# Designing a minibinder against a Streptomyces peptidoglycan-binding protein

The target was a peptidoglycan-binding domain-containing protein from Streptomyces, possibly a single domain of it.

Target sequence: MRPHIMKRTAVSIVAATGIAAGSLAGATVSTAAPDTSVRQTAVTGEVGTLAVYNFGLSDSQAKGIQRWLAARWDYNDLIDGDLGSNSWKAFQRHLKADWGYGDSVDGIPGKNTIKALQRKLSQPAYGYDGPIDGIAGDGTKAAFKKFADWAKSAY

Starting binder sequence: MRLREVRREFYRRLKEAGYGALLISEDPPFSAHMEDGRVRLYFKNLPPEVQAELRRIFEEVLAEFQ

In silico complex, binder last:
């Protein structure tokens, strides 16, 4: 839909820093949070469009992120406060371009998505100070809230 | 852990070196974080001379906490 050429040739950024960008296969690893709003999540690939992963964000915080994703990362779905598959695909594009996410853009915030998110949230503005472990614990959620508050106010 | 102390000193030196605007940008082009038991510095798209300067400052800070 939006064929915008991103000028970020991922090559120049991540490779130059020498940081191993979570190079492991990023399977869909279930995070500990009660993030599936659908009870029947057993089958891979069938439920992804129904799942919402807000990680404790309020409706207005999630909408701020969606507006930011729409402005910067080709999010083309509703601004509804529900971070579903299309929201997470857009977020994963950001994380792949800028924060070392190496897996497919599948819309499921698995362990490697959360590791990349934690690297992002370690930016000075958001201050995540826990380990890059791919577990969306309270520290990750608190820093994500700070980023969402920024997005809410900026978009 | 010492991540907070490394960050505090690193950010202070960045301000002294004239890079304070990076700290308050809407999308700061780096993060210092704990990964695999070590404090690491990750860069986004920065000009090579800026990356080199930030890395130099960061390594000086790390040396003081060794």
């Amino acid at each position: 839909m939006r064929p915008h050429i991103m000028k970020r040739t991922a090559v120049s950024i991540v490779a130059a820093t020498g940081i191993a960008a979570g190079s492991l296969a990023g399977a869909t690893v279930s995070t500990a949070a009660p993030d599936t709003s659908v009870r029947q999540t057993a089958v891979t690939g069938e439920v992804g469009t129904l799942a919402v992963y807000n990680f404790g964000l309020s409706d207005s915080q999630a909408k701020g992120i969606q507006r930011w994703l729409a402005a910067r990362w080709d999010y083309n779905d509703l601004i509804d406060g529900d971070l579903g598959s299309n929201s997470w695909k857009a977020f994963q594009r950001h994380l792949k371009a800028d924060w070392g996410y190496g897996d497919s853009v599948d819309g499921i915030p698995g362990k490697n998505t959360i590791k990349a998110l934690q690297r992002k949230l370690s930016q000075p503005a958001y201050g995540y100070d826990g380990p890059i472990d791919g577990i969306a614990g309270d520290g990750t959620k608190a820093a994500f809230k700070k980023f969402a508050d920024w997005a809410k106010s900026a978009y | 852990m010492r991540l907070r102390e490394v960050r505090r000193e690193f950010y202070r030196r960045l301000k002294e070196a004239g890079y304070g605007a990076l700290l308050i940008s809407e999308d700061p082009p780096f993060s210092a974080h704990m990964e695999d038991g070590r404090v690491r510095l990750y860069f986004k798209n920065l000009p090579p001379e800026v990356q080199a300067e930030l890395r130099r400052i960061f390594e000086e800070v790390l040396a003081e906490f060794q």

Every structure and binding outcome here came from computation, and none from measurement.

## The helices and the approach to strand 1

Trial 1 introduced p.Arg7Glu into the binder's first helix. The starting design, which served as the parent, had no reliable pose, so Arg7 had no known partner. With this change, predicted affinity fell. The variant could not be placed reliably either, leaving no contacts to explain the effect of reversing the charge.

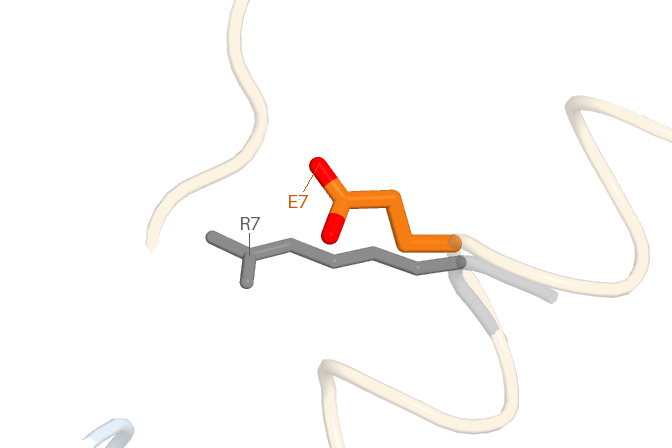
Binder change p.Arg7Glu, with the parent overlaid on the new pose, the old side chain gray and the new one orange; target residues, blue in these close-ups, lie too far away to appear. These views use one predicted model apiece and draw its polar contacts as dashes; the text counts only contacts that most of the models share.

Trial 2 paired p.Leu23Ala in helix 2 with p.Ser31Asn in strand 1, neither position having assignable contacts. Against the parent, the computed affinity was lower. The pose remained uncertain and offered no explanation, so the parent was kept.

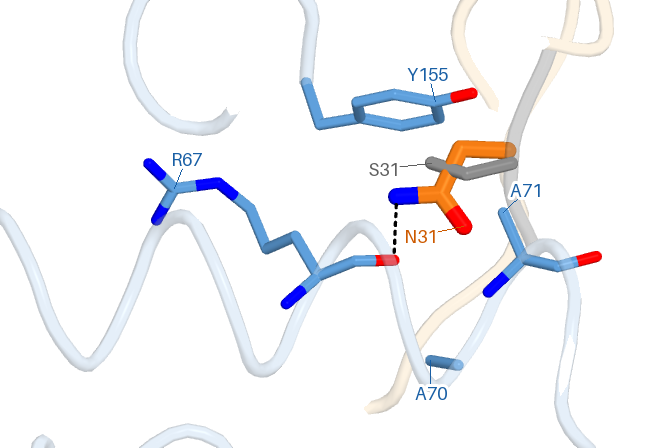
Binder change p.Ser31Asn, with the parent overlaid on the new pose, near target Arg67, Ala70, Ala71 and Tyr155.

Trial 3 combined p.Ile24Phe, in the loop before strand 1, with p.Phe30Trp in the strand itself. Again, the old residues had no known partners. The binder was predicted to be far tighter and became the new parent. A credible pose emerged in which Trp30 rested against target Pro124, while Phe24 made no persistent contact. Aromatic faces pack well against proline rings, so the broad indole may have helped settle the binder, though neither change was tested alone.

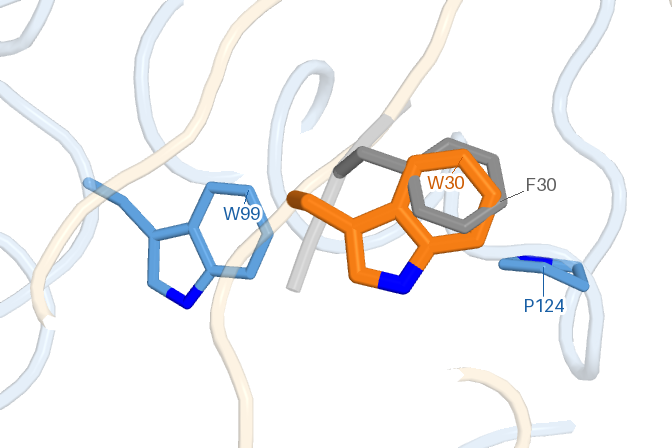
Binder change p.Phe30Trp beside target Trp99 and Pro124.

## The two strands and helix 1

Trial 4 made p.Val39Leu and p.Phe43Val in strand 2, where neither old residue consistently touched the target. Predicted affinity rose, and both changes were carried forward. The new side chains also stayed off the target, but the pose shifted. Binder Ser31 now met target Gln123, and binder Tyr42 packed against target Asp98 and hydrogen-bonded to the backbone of Gly100. The pair probably acted indirectly, perhaps by repacking the binder and adjusting how its strands were presented.

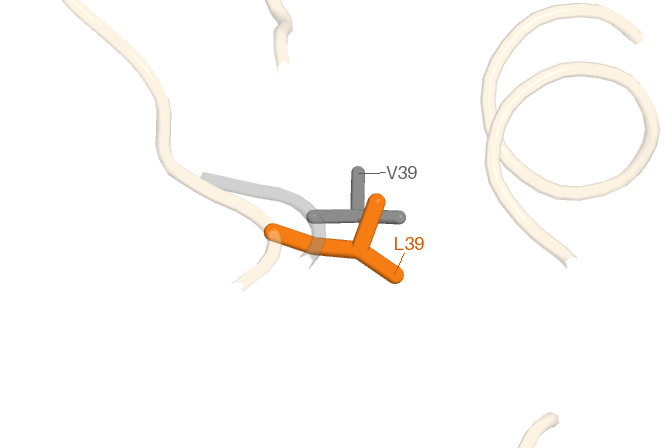
Binder change p.Val39Leu, with no target residue near enough to draw.

Trial 5 brought together p.Arg7Glu and p.Ser31Lys. In this parent, Arg7 hydrogen-bonded to the backbone of target Tyr128. Ser31 sat against target Trp99, Ser122 and Gln123 and hydrogen-bonded to the backbone of Arg119. The variant's computed affinity was far lower, and it had no dependable pose. Glutamate cannot donate a hydrogen bond to a backbone carbonyl as arginine can, and lysine was probably too long for the serine's niche. Either could have been responsible.

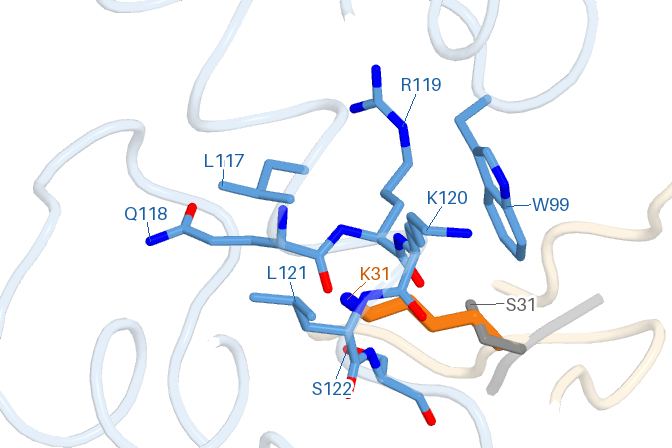
Binder change p.Ser31Lys, overlaid on the parent's pose, among target residues including Trp99, Arg119 and Ser122.

Trial 6 tested p.Arg7Leu with p.Tyr42Met. Arg7 held its bond to target Tyr128, while Tyr42 hydrogen-bonded to the backbones of target Asp98 and Gly100 and packed against both, as well as Trp99 and Arg119. Modelling suggested a much looser binder. Leu7 had no lasting contact, and Met42 kept only the packing against target Trp99 and Arg119. The pose moved, and the backbone of binder Pro28 gained a hydrogen bond to target Gln123. That apparently did not make up for replacing two hydrogen-bonding side chains with nonpolar ones.

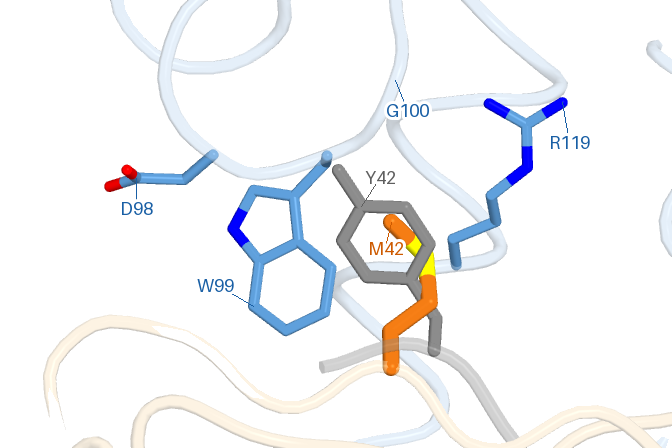
Binder change p.Tyr42Met beside target Asp98, Trp99, Gly100 and Arg119.

Trial 7 altered strand 1 with p.Trp30Gln and p.His33Phe. Trp30 had lain against target Pro124, and His33 against target Arg119 and Ile132. Expected affinity dropped sharply, and the binder could no longer be placed with confidence. Glutamine lacks an aromatic face for the proline, while phenylalanine is larger and less polar than histidine. Both were plausible liabilities, but the trial did not separate them.

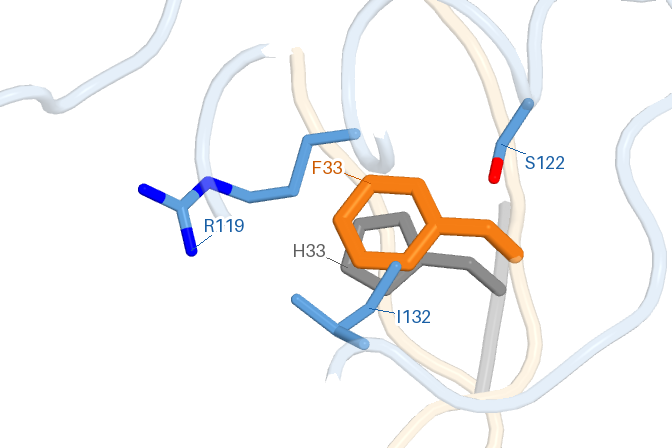
Binder change p.His33Phe, overlaid on the parent's pose, near target Arg119, Ser122 and Ile132.

Trial 8 applied p.Arg7Tyr and p.Tyr42Gly, replacing the binder's link to the backbone of target Tyr128 and its contacts with target Asp98, Trp99, Gly100 and Arg119. Relative to the parent, predicted affinity was much lower, and no reliable pose remained. Glycine removed the whole side chain at position 42 and may have loosened the strand, while Tyr7 may not have reproduced arginine's reach.

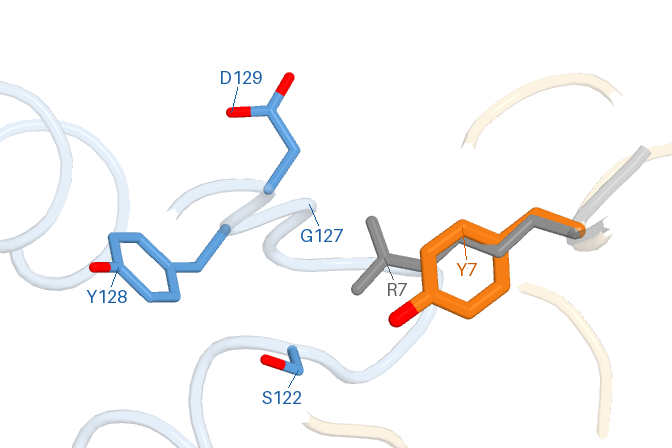
Binder change p.Arg7Tyr, overlaid on the parent's pose, near target Ser122, Gly127, Tyr128 and Asp129.

## The loop after strand 2 and the far end of strand 1

Trial 9 made p.Lys44Arg and p.Asn45Met in the loop after strand 2. Both old residues hydrogen-bonded to the backbone of target Ala97; Lys44 also packed against target Asp98, and Asn45 hydrogen-bonded to it. The binder was modelled as looser than the parent. Arg44 only grazed target Ala97, and Met45 brushed Ala97 and Asp98. Elsewhere, binder Leu23 reached target Pro124, while binder Ser31 lost target Gln123. Methionine cannot reproduce the hydrogen bonds of an amide, which was a likely cost, although Arg44 may have contributed.

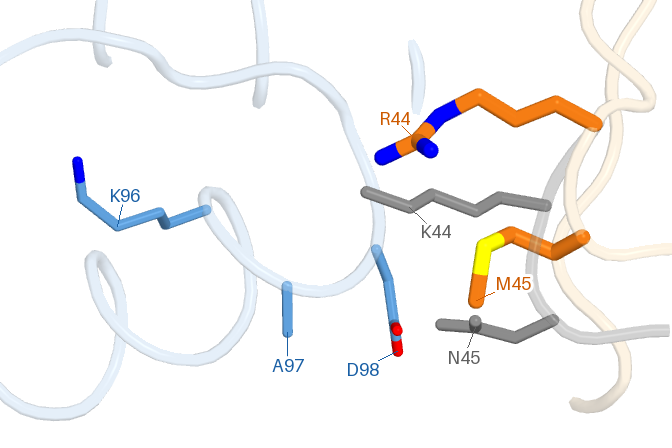
Binder changes p.Lys44Arg and p.Asn45Met beside target Lys96, Ala97 and Asp98.

Trial 10 joined p.Glu35Pro in strand 1 with p.Tyr42Met. Glu35 formed a salt bridge with target Arg119 and packed against target Ile132, and Tyr42 had its backbone hydrogen bonds and packing around target Asp98 and Gly100. Computed affinity fell steeply, and the pose became uncertain. Proline removed the charge and probably distorted the strand, while methionine again took away the tyrosine hydroxyl.

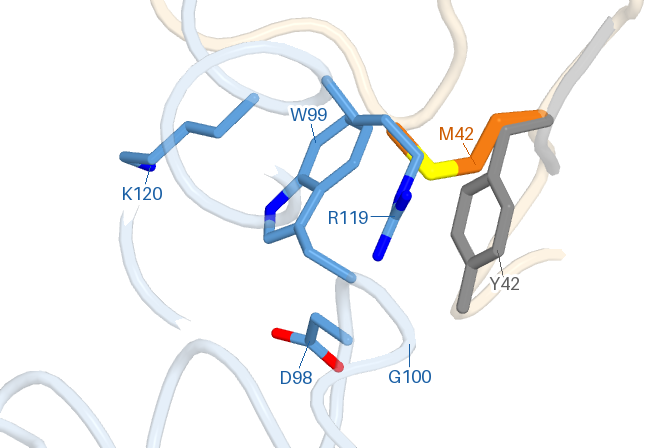
Binder change p.Tyr42Met, overlaid on the parent's pose, near target Asp98, Trp99, Gly100, Arg119 and Lys120.

Trial 11 made p.Glu35Tyr alone, at the position that paired with target Arg119 and touched target Ile132. Predicted affinity was far below the parent's. Tyr35 still packed against Ile132, and binder Arg4 gained contact with target Asp129, but the salt bridge was gone. This single change suggested that the negative charge mattered and that packing could not stand in for it.

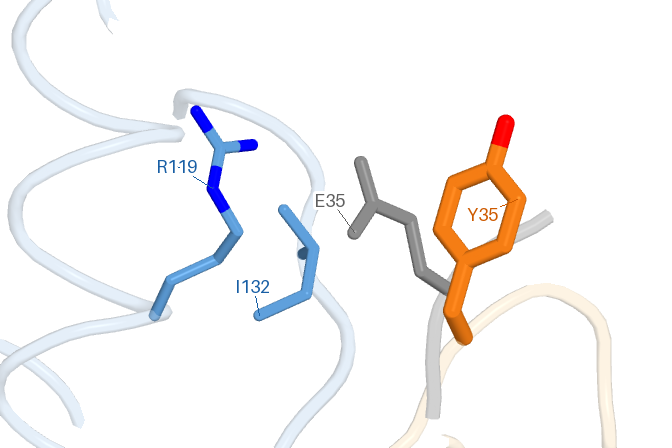
Binder change p.Glu35Tyr beside target Arg119 and Ile132.

Trial 12 introduced p.Lys44Ala, removing the side chain that bonded to the backbone of target Ala97 and lay against Asp98. The model favored this binder as tighter, and it became the parent. The pose shifted, with Ala44 only skimming target Ala10 and Asp98. The contacts did not explain the gain, though a small side chain may have let the loop settle more easily. Since lysine was dispensable, the loss in trial 9 more likely came from removing Asn45 or adding arginine's bulk.

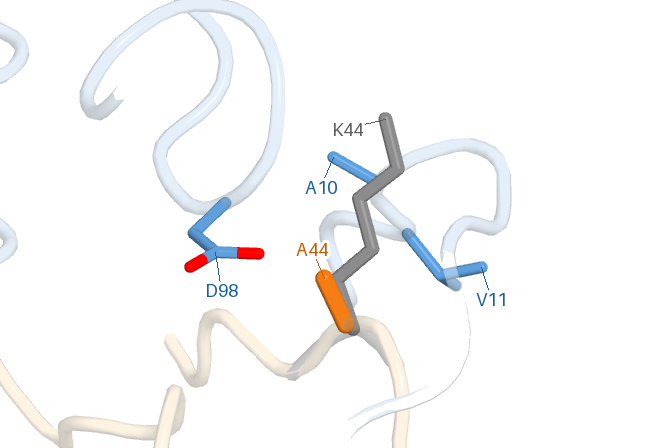
Binder change p.Lys44Ala, with the parent overlaid on the new pose, near target Ala10, Val11 and Asp98.

## The loop before strand 1 and the neighboring strands

Trial 13 placed p.Ser25Asp in the loop before strand 1, where the serine had no persistent target contact. Predicted affinity declined. Asp25 found no steady partner either, and neighboring binder Phe24 lost a contact it had by then made with target Pro124. Another negative charge beside binder Glu26 and Asp27 may have disturbed the loop.

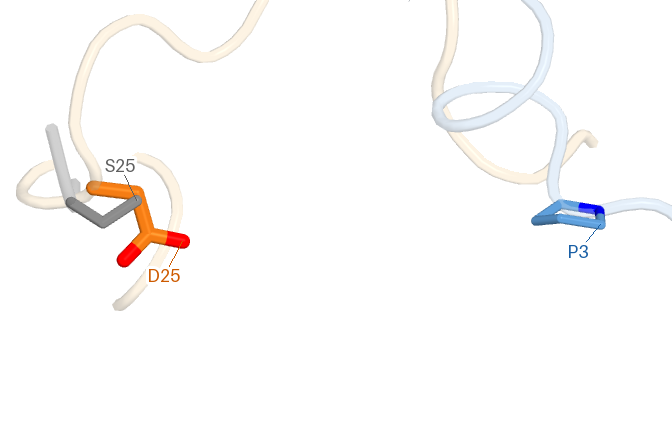
Binder change p.Ser25Asp near target Pro3.

Trial 14 combined p.Ser31Gly with p.Arg40Ala in strand 2. Ser31 packed against target Trp99 and Ser122 and bonded to the backbone of Arg119, whereas Arg40 just brushed target Val14. Computed affinity was much lower than the parent's. Gly31 kept only a faint contact with target Ser122, Ala40 had no stable partner, and binder Glu35 lost its salt bridge to target Arg119. Emptying the serine's niche was a plausible cause, but the loss of Arg40 could also have counted.

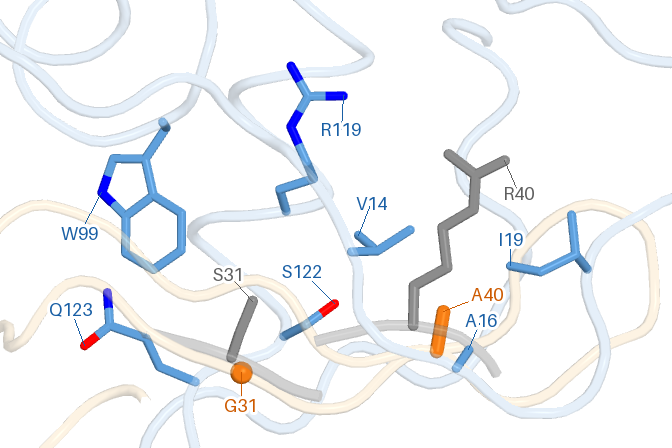
Binder changes p.Ser31Gly and p.Arg40Ala with target residues including Val14, Trp99, Arg119, Ser122 and Gln123.

Trial 15 made p.Arg40Phe alone, replacing the arginine that grazed target Val14. The binder was predicted to be far looser. Phe40 made no lasting contact, the pose shifted, and binder Asp27 lost its hydrogen bond to target Tyr126. Arg40's own contact seemed too meager to explain this, so it may have supported the binder's shape or orientation, a role that would also fit the alanine result.

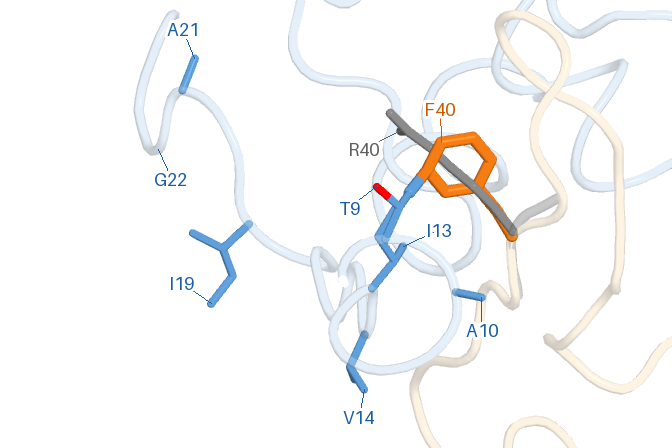
Binder change p.Arg40Phe near target residues including Ala10, Ile13, Val14 and Ile19.

Trial 16 paired p.Ser25Lys with p.Ala32Val in strand 1. Ser25 had no steady partner, and Ala32 lightly touched target Ser122. Expected affinity rose, and both changes were kept. Lys25 stayed off the target, and Val32 still only skimmed Ser122. As the pose shifted, binder Glu26 lost contact with target Trp150, and binder Tyr42 with target Arg119, so the contacts did not account for the gain. Valine may have stiffened the strand, or lysine may have offset the acidic loop.

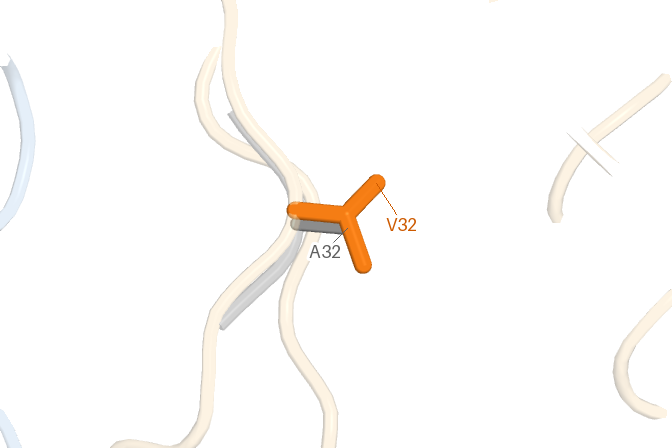
Binder change p.Ala32Val, with no target residue near enough to draw.

## What the target wants from a binder

The best design came from trial 16 and carried p.Ile24Phe, p.Ser25Lys, p.Phe30Trp, p.Ala32Val, p.Val39Leu, p.Phe43Val and p.Lys44Ala. It had a confidently modelled interface and was predicted to bind far better than the starting design.

Final binder sequence: MRLREVRREFYRRLKEAGYGALLFKEDPPWSVHMEDGRLRLYVANLPPEVQAELRRIFEEVLAEFQ

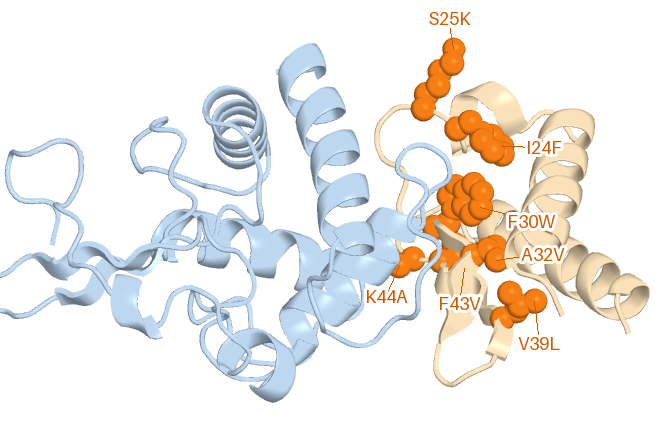
The final complex, with the target pale blue, the binder pale orange and the side chains that differ from the start as orange spheres.

The predictions favored an interface centered on strand 1. Binder Trp30, joined by Tyr11 and Phe24, supplied aromatic packing around target Pro124. Position 31 appeared to need a small hydrogen-bonding residue, with serine fitting among target Trp99, Ser122 and Gln123 and bonding to the Arg119 backbone. Binder His33 lay against target Arg119 and Ile132, Met34 paired backbone to backbone with Ile132, and Glu35 provided the acidic partner for Arg119.

On the flanks, the models favored hydrogen-bond donors: binder Arg7 for the backbone of target Tyr128, Tyr42 for the backbones of target Asp98 and Gly100, and Asn45 for target Ala97 and Asp98. These three were only replaced alongside other changes once a pose existed, so their individual weights remained uncertain. Binder Asp27, never varied, formed a salt bridge with target Lys120, hydrogen-bonded to Gln123 and Tyr126, and packed against Trp150. Binder Leu3 added packing against target Asp129, and Pro29 against target Asp98 and Trp99.

The predictions argued against removing the binder's charge at position 35, replacing Arg40 with a nonpolar residue, or putting aspartate at 25. Less directly, they disfavored lysine or glycine at 31 and nonpolar substitutes for the hydrogen-bond donors. They favored alanine over lysine at 44, along with the paired changes at 39 and 43 and at 25 and 32, all at positions that ended up with little or no contact with the target.